The target was a DUF4926 domain-containing protein from Planctomycetota.

Target sequence: MTPERIEQLKREYTGRRVLVDESRPELARLAGTPGRVVTVNFNGNALVQFEGRDASWHEIDPAYLKLEPSP

Starting antibody Fv, with heavy (HC) and light (LC) chains each numbered sequentially: VH: EVQLQQSGAELVKPGASVKISCKASGYTFTSHKMNWVKQSRGKSLEWIGYIDPGKGDTNYNQRFKGKATLTVDKSSSTAYIQLNSLTSEDSAVYYCARNGDDILSVMAYWGQGTSVTVSS VL: DIVMTQTTSSLSASLGDRVTISCRASQDVKVDFNWYQQKPDGTVKLLLYYVSQLQSGVPSRFSGSGSGTDYSLTISNLEPEDIATYYCQQQNGYPLTFGGGTKLEIK

Co-folded model of the target and the binder:
């Protein structure tokens, strides 16, 4: 992943409210719970803090995130 | 429960090769990258590289290219590191370390370590 | 390579103390920064990931902070089980690299 692509992903995702792609079985336990993207890491993956009991940061490929519309 | 059980200590002669195993249990072996880490006596930890057990793809620290070869056996859920052309500089404890739960890319689970002693 | 520096190689403290272990990176490593604990028997465990996130099972008396090139691990209310060596580690660039370690002893 190039630094330019990572910066593009940061601009696109940082601070955005997201839902996980429910069609991915490995993400099923996070389905339906909104999260907020904290940042994008070196690997180009989003670090997402979900609402609810488990407020730890989850690392998720942006391809498996659905951005909620901006207000 | 995630467990990584490494093979026993090795005493080997210079110039030989050694192959260390890391048997994984408690999770789907092909779902998480496996890292290998070296610790020489009295020194810090050095990252050797990782292998993706699903794809077989590797990423090596340049310092260990030609010295270390990372492989897996999916049928036994076992990761291996082979060290070639051993010298006293290769005497160390070697750890396997799995990336974190789900897709977390941090070394969250560690094997117990395997001591390799290279002596004449 | 990104060089991780822990200038304090060994540190002695009393039970119940608050201790802070520092780590400096040779360049900005952003959130791509972790802490590990190695017990005297050689057992290695992840403590904190992405600067401040506690790994499952790690007591809340451990905390992490920092950004850019300067990071720290704080242990409040020091307990006997905290006798260990603490390593910082960056994952902002390959190869992944560790600090030299800070050995914590209890007087």
């Amino acid at each position: 992943m190039t630094p330019e692509r990572i910066e593009q992903l940061k601009r696109e995702y940082t601070g955005r409210r997201v839902l996980v792609d429910e069609s991915r079985p490995e993400l099923a336990r996070l389905a339906g719970t909104p999260g907020r993207v904290v940042t994008v890491n070196f690997n180009g993956n989003a670090l997402v803090q979900f609402e609810g009991r488990d407020a730890s940061w989850h690392e998720i490929d942006p391809a498996y995130l659905k951005l909620e519309p901006s207000p | 429960e995630v467990q990584l059980q490494q093979s026993g200590a090795e005493l080997v002669k210079p110039g030989a090769s050694v192959k260390i195993s890391c048997k994984a249990s408690g999770y789907t072996f092909t779902s998480h990258k496996m890292n290998w880490v070296k610790q020489s006596r009295g020194k810090s930890l050095e990252w050797i590289g990782y292998i993706d057990p699903g794809k077989g793809d590797t990423n090596y620290n340049q310092r260990f290219k030609g010295k270390a070869t990372l492989t897996v056996d999916k049928s036994s859920s076992t990761a291996y590191i082979q060290l070639n052309s051993l010298t006293s500089e290769d005497s160390a404890v070697y750890y396997c370390a799995r990336n974190g739960d789900d897709i977390l890319s941090v070394m969250a689970y560690w094997g117990q370590g395997t001591s390799v002693t290279v002596s004449s | 390579d990104i060089v991780m520096t822990q200038t304090t190689s060994s540190l002695s403290a009393s039970l119940g103390d608050r201790v802070t272990i520092s780590c400096r990176a040779s360049q900005d490593v952003k959130v791509d920064f972790n802490w590990y604990q190695q017990k005297p028997d050689g057992t290695v465990k992840l403590l904190l990931y992405y600067v401040s996130q506690l790994q499952s099972g790690v007591p809340s008396r451990f905390s992490g902070s920092g950004s850019g090139t300067d990071y720290s691990l704080t242990i409040s209310n020091l307990e006997p089980e905290d006798i260990a060596t603490y390593y910082c580690q960056q994952q902002n660039g390959y190869p992944l690299t560790f600090g030299g370690g800070t050995k914590l002893e209890i007087k």

Nothing was measured experimentally, and all structures and binding outcomes are computational predictions.

With LC Lys30Glu, predicted affinity for the target rose. This CDR-L1 lysine had lain near the like-charged target Lys10. Glutamate formed a salt bridge with that residue, which apparently outweighed its own proximity to target Glu7. The mutant became the baseline.

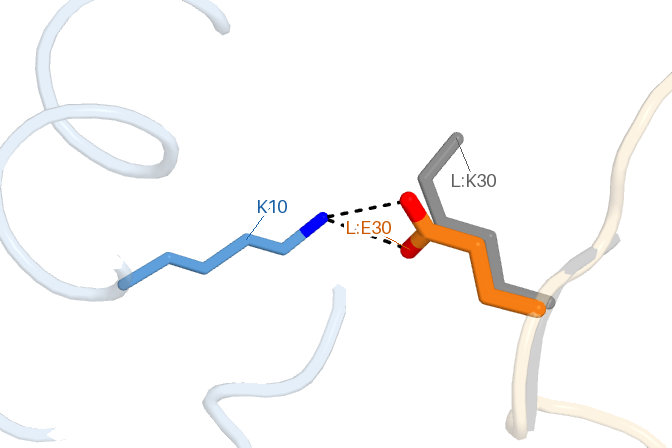
LC Lys30Glu beside target Lys10, with the old side chain in gray, the new one in orange and the target in blue. The close-ups each come from a single predicted structure, whose polar contacts are dashed; a bond that most other predictions lack is treated as absent in the text.

HC Ser105Thr was judged a large loss for predicted binding and was dropped. In CDR-H3, the serine had hydrogen-bonded to target Asn43 and Glu59, also engaging Glu59 through a backbone hydrogen bond. The mutant could not be placed reliably on the target, perhaps because the added methyl group crowded this polar site.

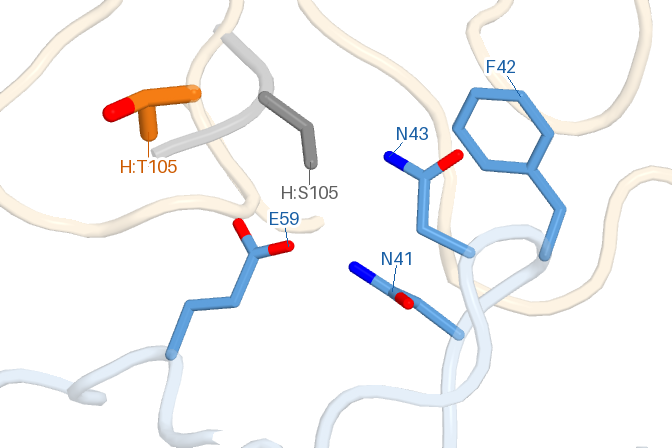
HC Ser105Thr overlaid on the baseline pose, with target Asn41, Phe42, Asn43 and Glu59.

The expected effect of LC Tyr50Lys on affinity was strongly detrimental. The CDR-L2 tyrosine had hydrogen-bonded to target Asn41 and Glu59 while resting against Leu47 and Trp57. No dependable complex was obtained with lysine, which could in principle pair with Glu59 but lacks the ring and hydroxyl. Tyrosine was retained.

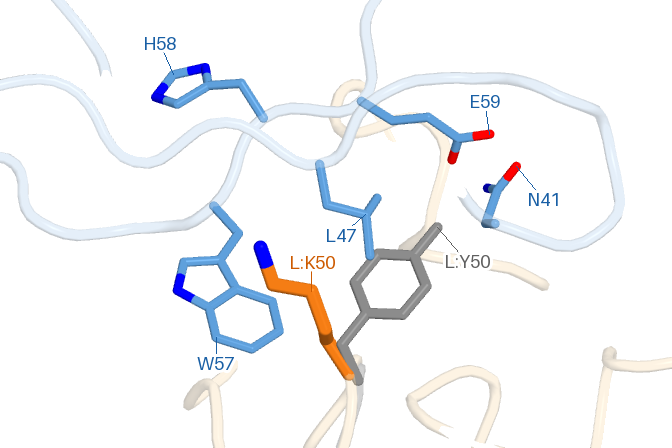
LC Tyr50Lys overlaid on the baseline pose, with target Asn41, Leu47, Trp57, His58 and Glu59.

With LC Gln91Phe, modelled affinity fell sharply. The CDR-L3 glutamine had lain against target Phe42. Although a second aromatic ring might have stacked there, the mutant's binding mode was uncertain, possibly for lack of room. The baseline was unchanged.

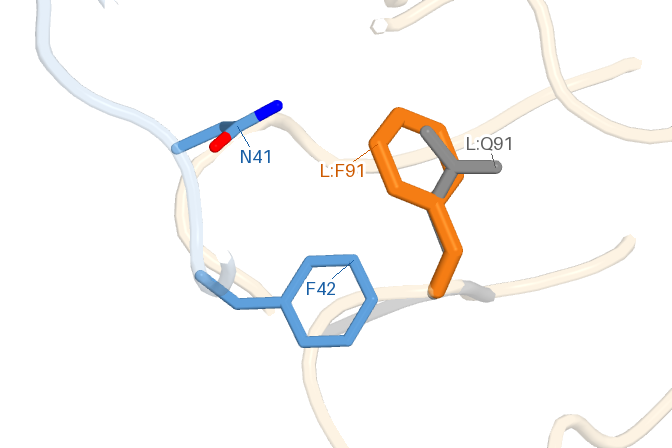
LC Gln91Phe overlaid on the baseline pose, with target Asn41 and Phe42.

HC Leu104Pro was rated a large gain for predicted binding and was carried forward. This CDR-H3 position stayed in contact with target Glu59 but lost its backbone hydrogen bond to it, while LC Gln53 gained one to the backbone of target Trp57. Proline restricts backbone motion, so it may have held the loop in a shape suited to the target.

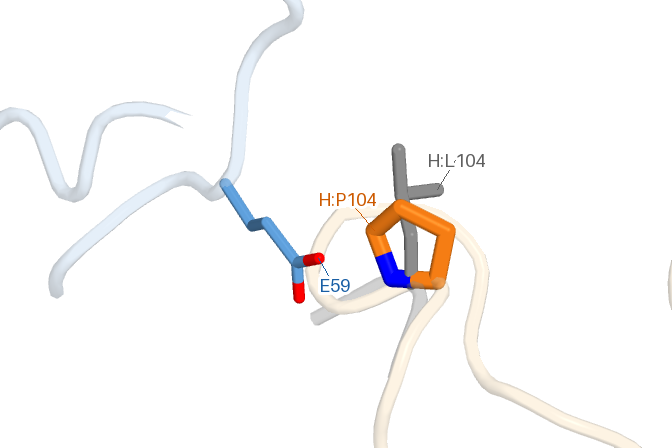
HC Leu104Pro beside target Glu59.

The computed effect of HC Asp102Tyr on affinity was detrimental, and it was not kept. The CDR-H3 aspartate had formed a salt bridge with target Arg29. Tyrosine instead hydrogen-bonded to and lay against that arginine, preserving the contact with target His58 and the backbone pairing with Glu59. A hydrogen bond present in the baseline between HC Ser105 and target Asn41 disappeared. The bulky ring may have been a poorer fit than a smaller polar group.

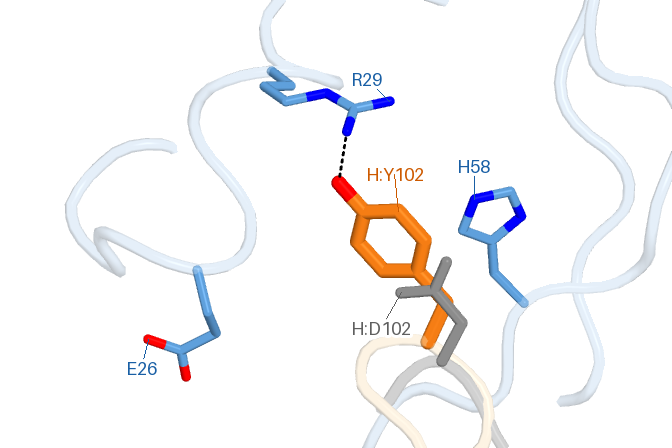
HC Asp102Tyr with target Glu26, Arg29 and His58.

With HC Pro104Arg, predicted affinity dropped steeply. Proline had sat against target Glu59, but the arginine mutant yielded no trustworthy complex despite its complementary charge. A long, flexible side chain probably could not reproduce proline's compact fit, and proline remained.

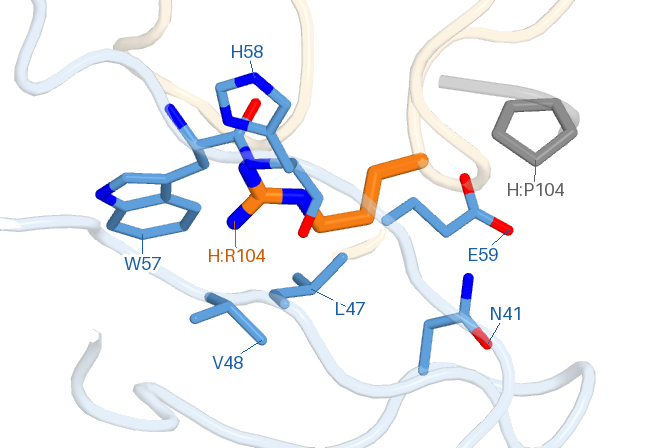
HC Pro104Arg overlaid on the baseline pose, with target Asn41, Leu47, Val48, Trp57, His58 and Glu59.

HC Ser105Thr, now on the Pro104 baseline, was judged a loss for predicted binding and was again dropped. Serine had hydrogen-bonded to target Asn41, Asn43 and Glu59. Threonine kept a hydrogen bond to Glu59 but only pressed against Asn43, and both the Asn41 bond and the backbone bond to Glu59 were absent. Branching appeared to disturb the hydroxyl's placement.

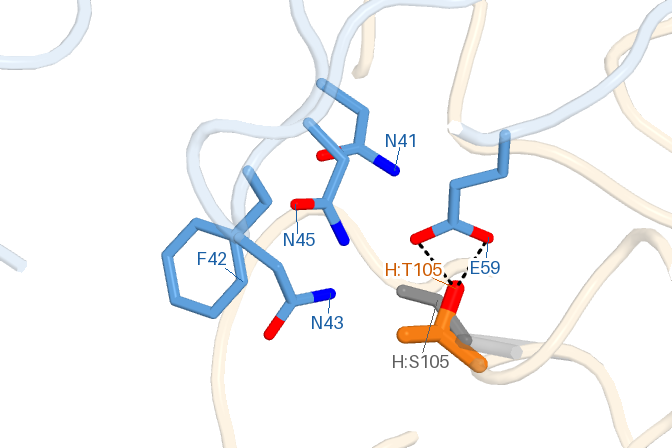
HC Ser105Thr with target Asn41, Phe42, Asn43, Asn45 and Glu59.

The modelled effect of HC Pro104Lys on affinity was strongly detrimental. Lysine only grazed target Glu59, forming no salt bridge, and HC Ser105 lost its hydrogen bond to target Asn41. As with arginine, positive charge seemed a poor exchange for proline's shape, and the baseline stood.

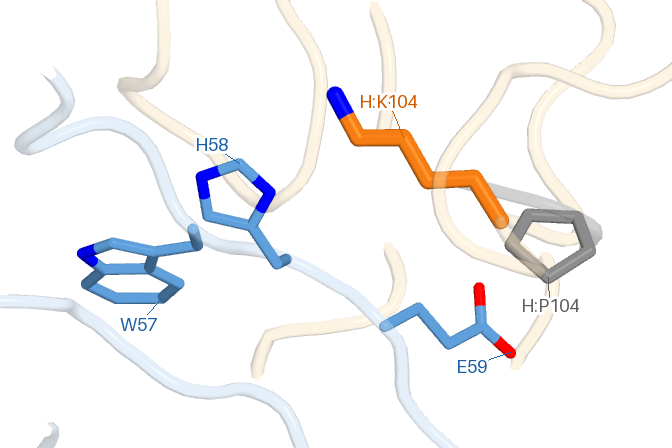
HC Pro104Lys with target Trp57, His58 and Glu59.

With LC Tyr49Phe, expected affinity stayed about where it was. This framework tyrosine had only brushed target Ser56 and Trp57, and phenylalanine still brushed Trp57, suggesting that the hydroxyl contributed little. The bond between HC Ser105 and target Asn41 was also lost, without evident cost. The substitution was not adopted.

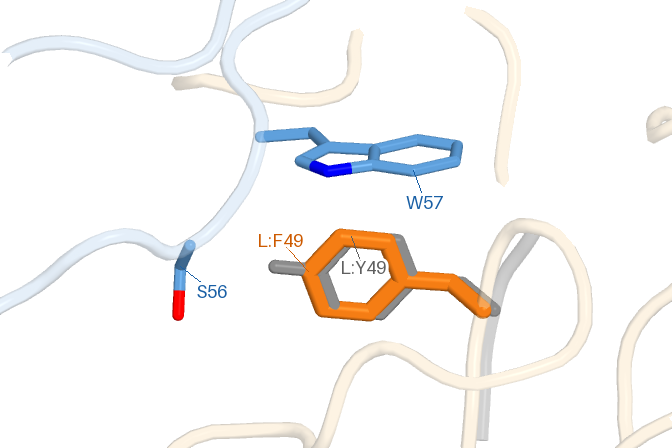
LC Tyr49Phe with target Ser56 and Trp57.

LC Tyr49Arg together with LC Tyr50Val was rated a large loss for predicted binding and was discarded. Arg49 made no persistent target contact. Val50 still lay against target Leu47 and Trp57 but could not form tyrosine's hydrogen bonds to Asn41 and Glu59. HC Ile103 gained contact with target Trp57, whereas LC Gln53 lost its bond to that residue's backbone. The missing hydrogen bonds were a plausible cause, although neither substitution was tested alone.

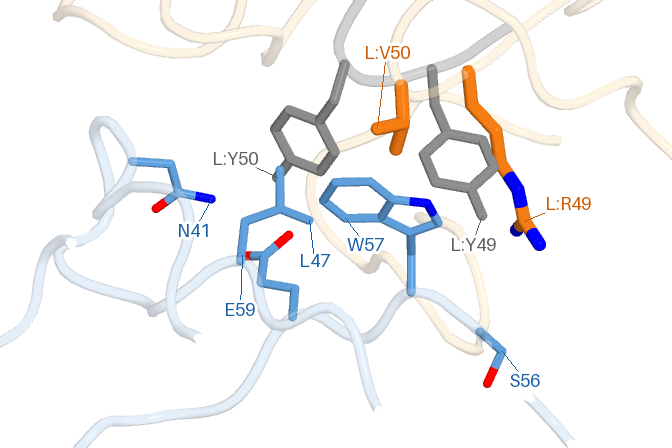
LC Tyr49Arg and LC Tyr50Val with target Asn41, Leu47, Ser56, Trp57 and Glu59.

The predicted effect of LC Gln91Tyr on affinity was strongly detrimental, and glutamine was retained. It made only marginal contact with target Phe42 in this baseline, yet the mutant could not be positioned with any certainty. Together with the phenylalanine result, this suggested that the site could not accommodate an aromatic ring.

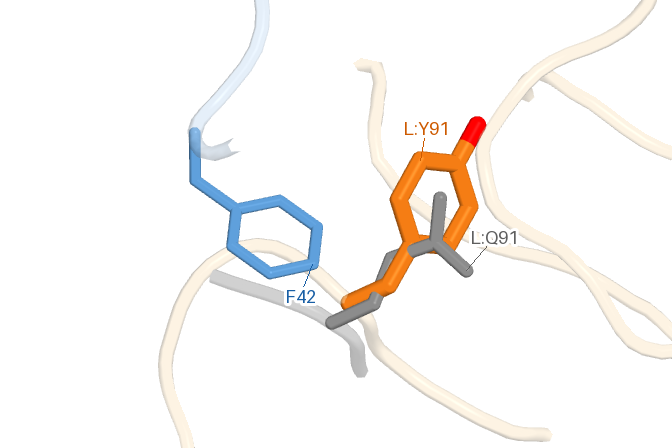
LC Gln91Tyr beside target Phe42.

With HC Ser105Arg, computed affinity fell substantially. Serine's hydrogen bonds to target Asn41, Asn43 and Glu59 gave way to an unresolved binding mode. A site that tolerated threonine poorly was probably too tight for arginine, whatever its attraction to Glu59. Serine was kept.

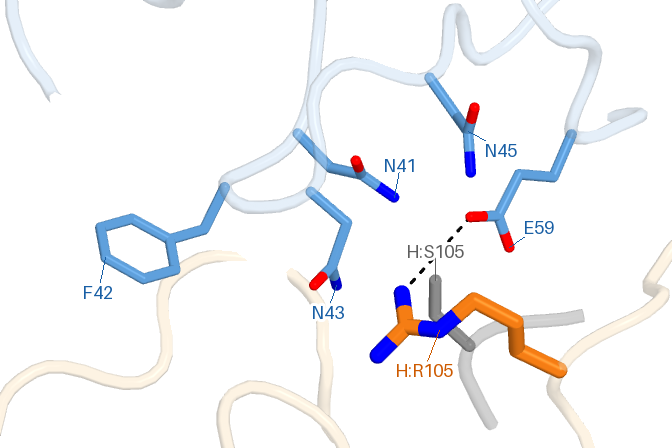
HC Ser105Arg with target Asn41, Phe42, Asn43, Asn45 and Glu59.

HC Asp102Gln was judged a gain for predicted binding and entered the baseline. Glutamine gave up the salt bridge with target Arg29 but hydrogen-bonded to target Ser56, His58 and the Trp57 backbone, while preserving the His58 packing and the backbone pairing with Glu59. LC Asp32 gained a hydrogen bond to the backbone of target Phe42, and HC Ser105 lost its bond to target Asn41. The amide, able both to donate and to accept hydrogen bonds, apparently suited this surface better than aspartate or tyrosine.

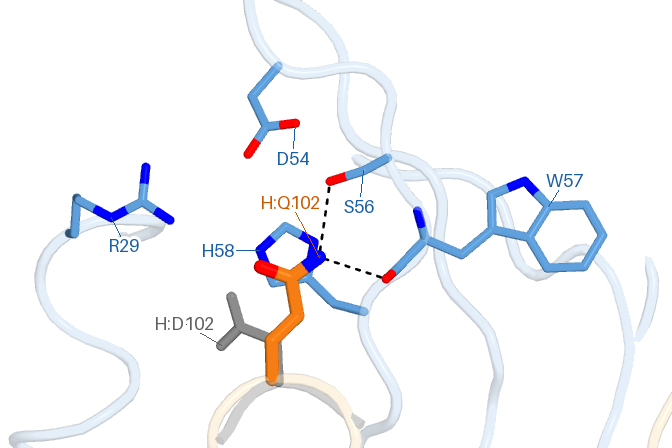
HC Asp102Gln with target Arg29, Asp54, Ser56, Trp57 and His58.

The expected effect of LC Ser52Lys on affinity was negligible. Neither residue at this CDR-L2 position contacted the target consistently, and a new contact between LC Val31 and target Trp57 brought no evident benefit. The baseline was unchanged.

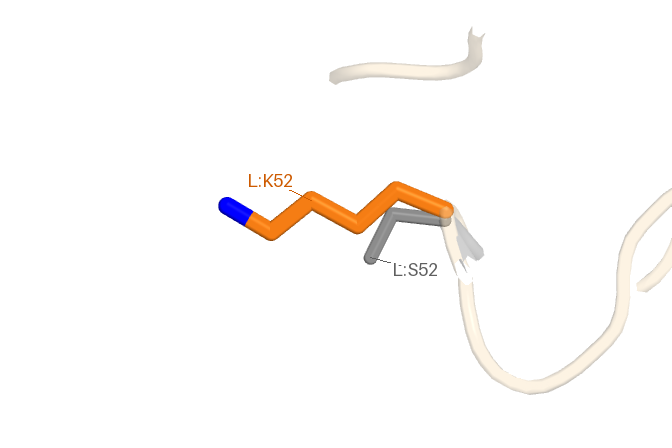
LC Ser52Lys, with no target residue near enough to be drawn.

With HC Asp101Glu and LC Asn92Gly together, predicted affinity rose, and both were retained. In CDR-H3, Asp101 had made no lasting target contact, and glutamate just reached target Glu26. In CDR-L3, glycine grazed target Phe42 as asparagine had. HC Ser105 regained its hydrogen bond to target Asn41. These small changes did not clearly explain the improvement, and neither substitution could be credited individually.

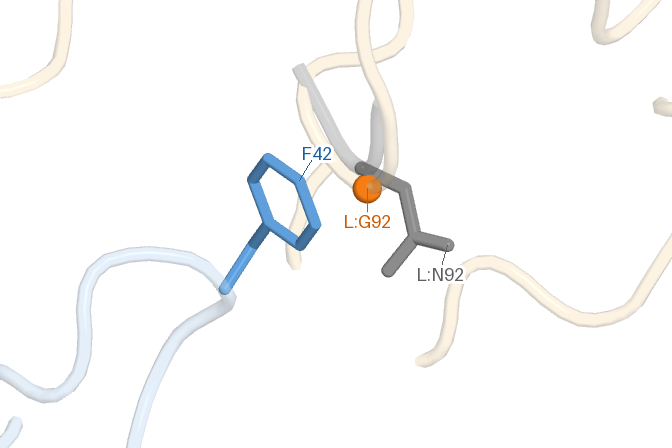
LC Asn92Gly beside target Phe42.

The best design carried HC Asp101Glu, Asp102Gln and Leu104Pro with LC Lys30Glu and Asn92Gly. Its interface was modelled with confidence, and its predicted binding was far better than that of the starting antibody.

Final sequence: VH: EVQLQQSGAELVKPGASVKISCKASGYTFTSHKMNWVKQSRGKSLEWIGYIDPGKGDTNYNQRFKGKATLTVDKSSSTAYIQLNSLTSEDSAVYYCARNGEQIPSVMAYWGQGTSVTVSS VL: DIVMTQTTSSLSASLGDRVTISCRASQDVEVDFNWYQQKPDGTVKLLLYYVSQLQSGVPSRFSGSGSGTDYSLTISNLEPEDIATYYCQQQGGYPLTFGGGTKLEIK

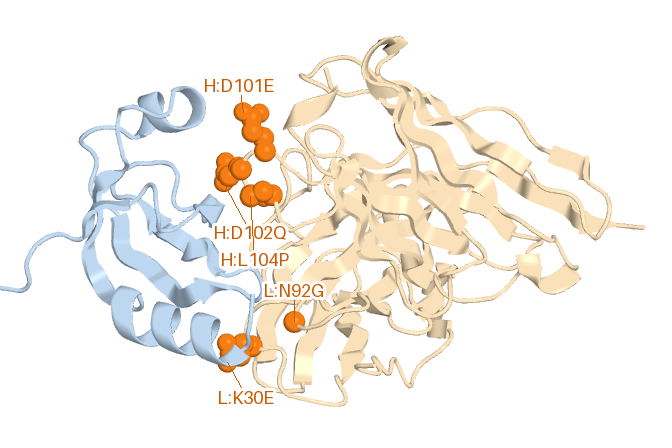
The final complex, with the target in pale blue, the binder in pale orange and the substituted side chains as orange spheres.

Overall, the predictions favored a binder that surrounded target Glu59 and the neighboring strand and loop residues with closely fitting, uncharged side chains. In CDR-H3, this meant an amide at HC 102 for target Ser56, Trp57 and His58, proline at HC 104 against Glu59, and a small, unbranched hydroxyl at HC 105 for Asn41, Asn43 and Glu59. Tyrosine at LC 50 supplied both a ring for target Leu47 and Trp57 and a hydroxyl for Asn41 and Glu59, and an acidic residue at LC 30 complemented target Lys10. LC Val31 against target Thr39, LC Asp32 and Tyr94 against Phe42, and LC Gln53 against Trp57 completed the interface but were never varied.

The predictions disfavored basic residues near target Glu59, at HC 104, HC 105 or LC 50, as well as branching at HC 105, tyrosine at HC 102 and aromatic rings at LC 91. Charge matching was favored at target Lys10, whereas around Glu59 shape and hydrogen-bond geometry appeared to matter more.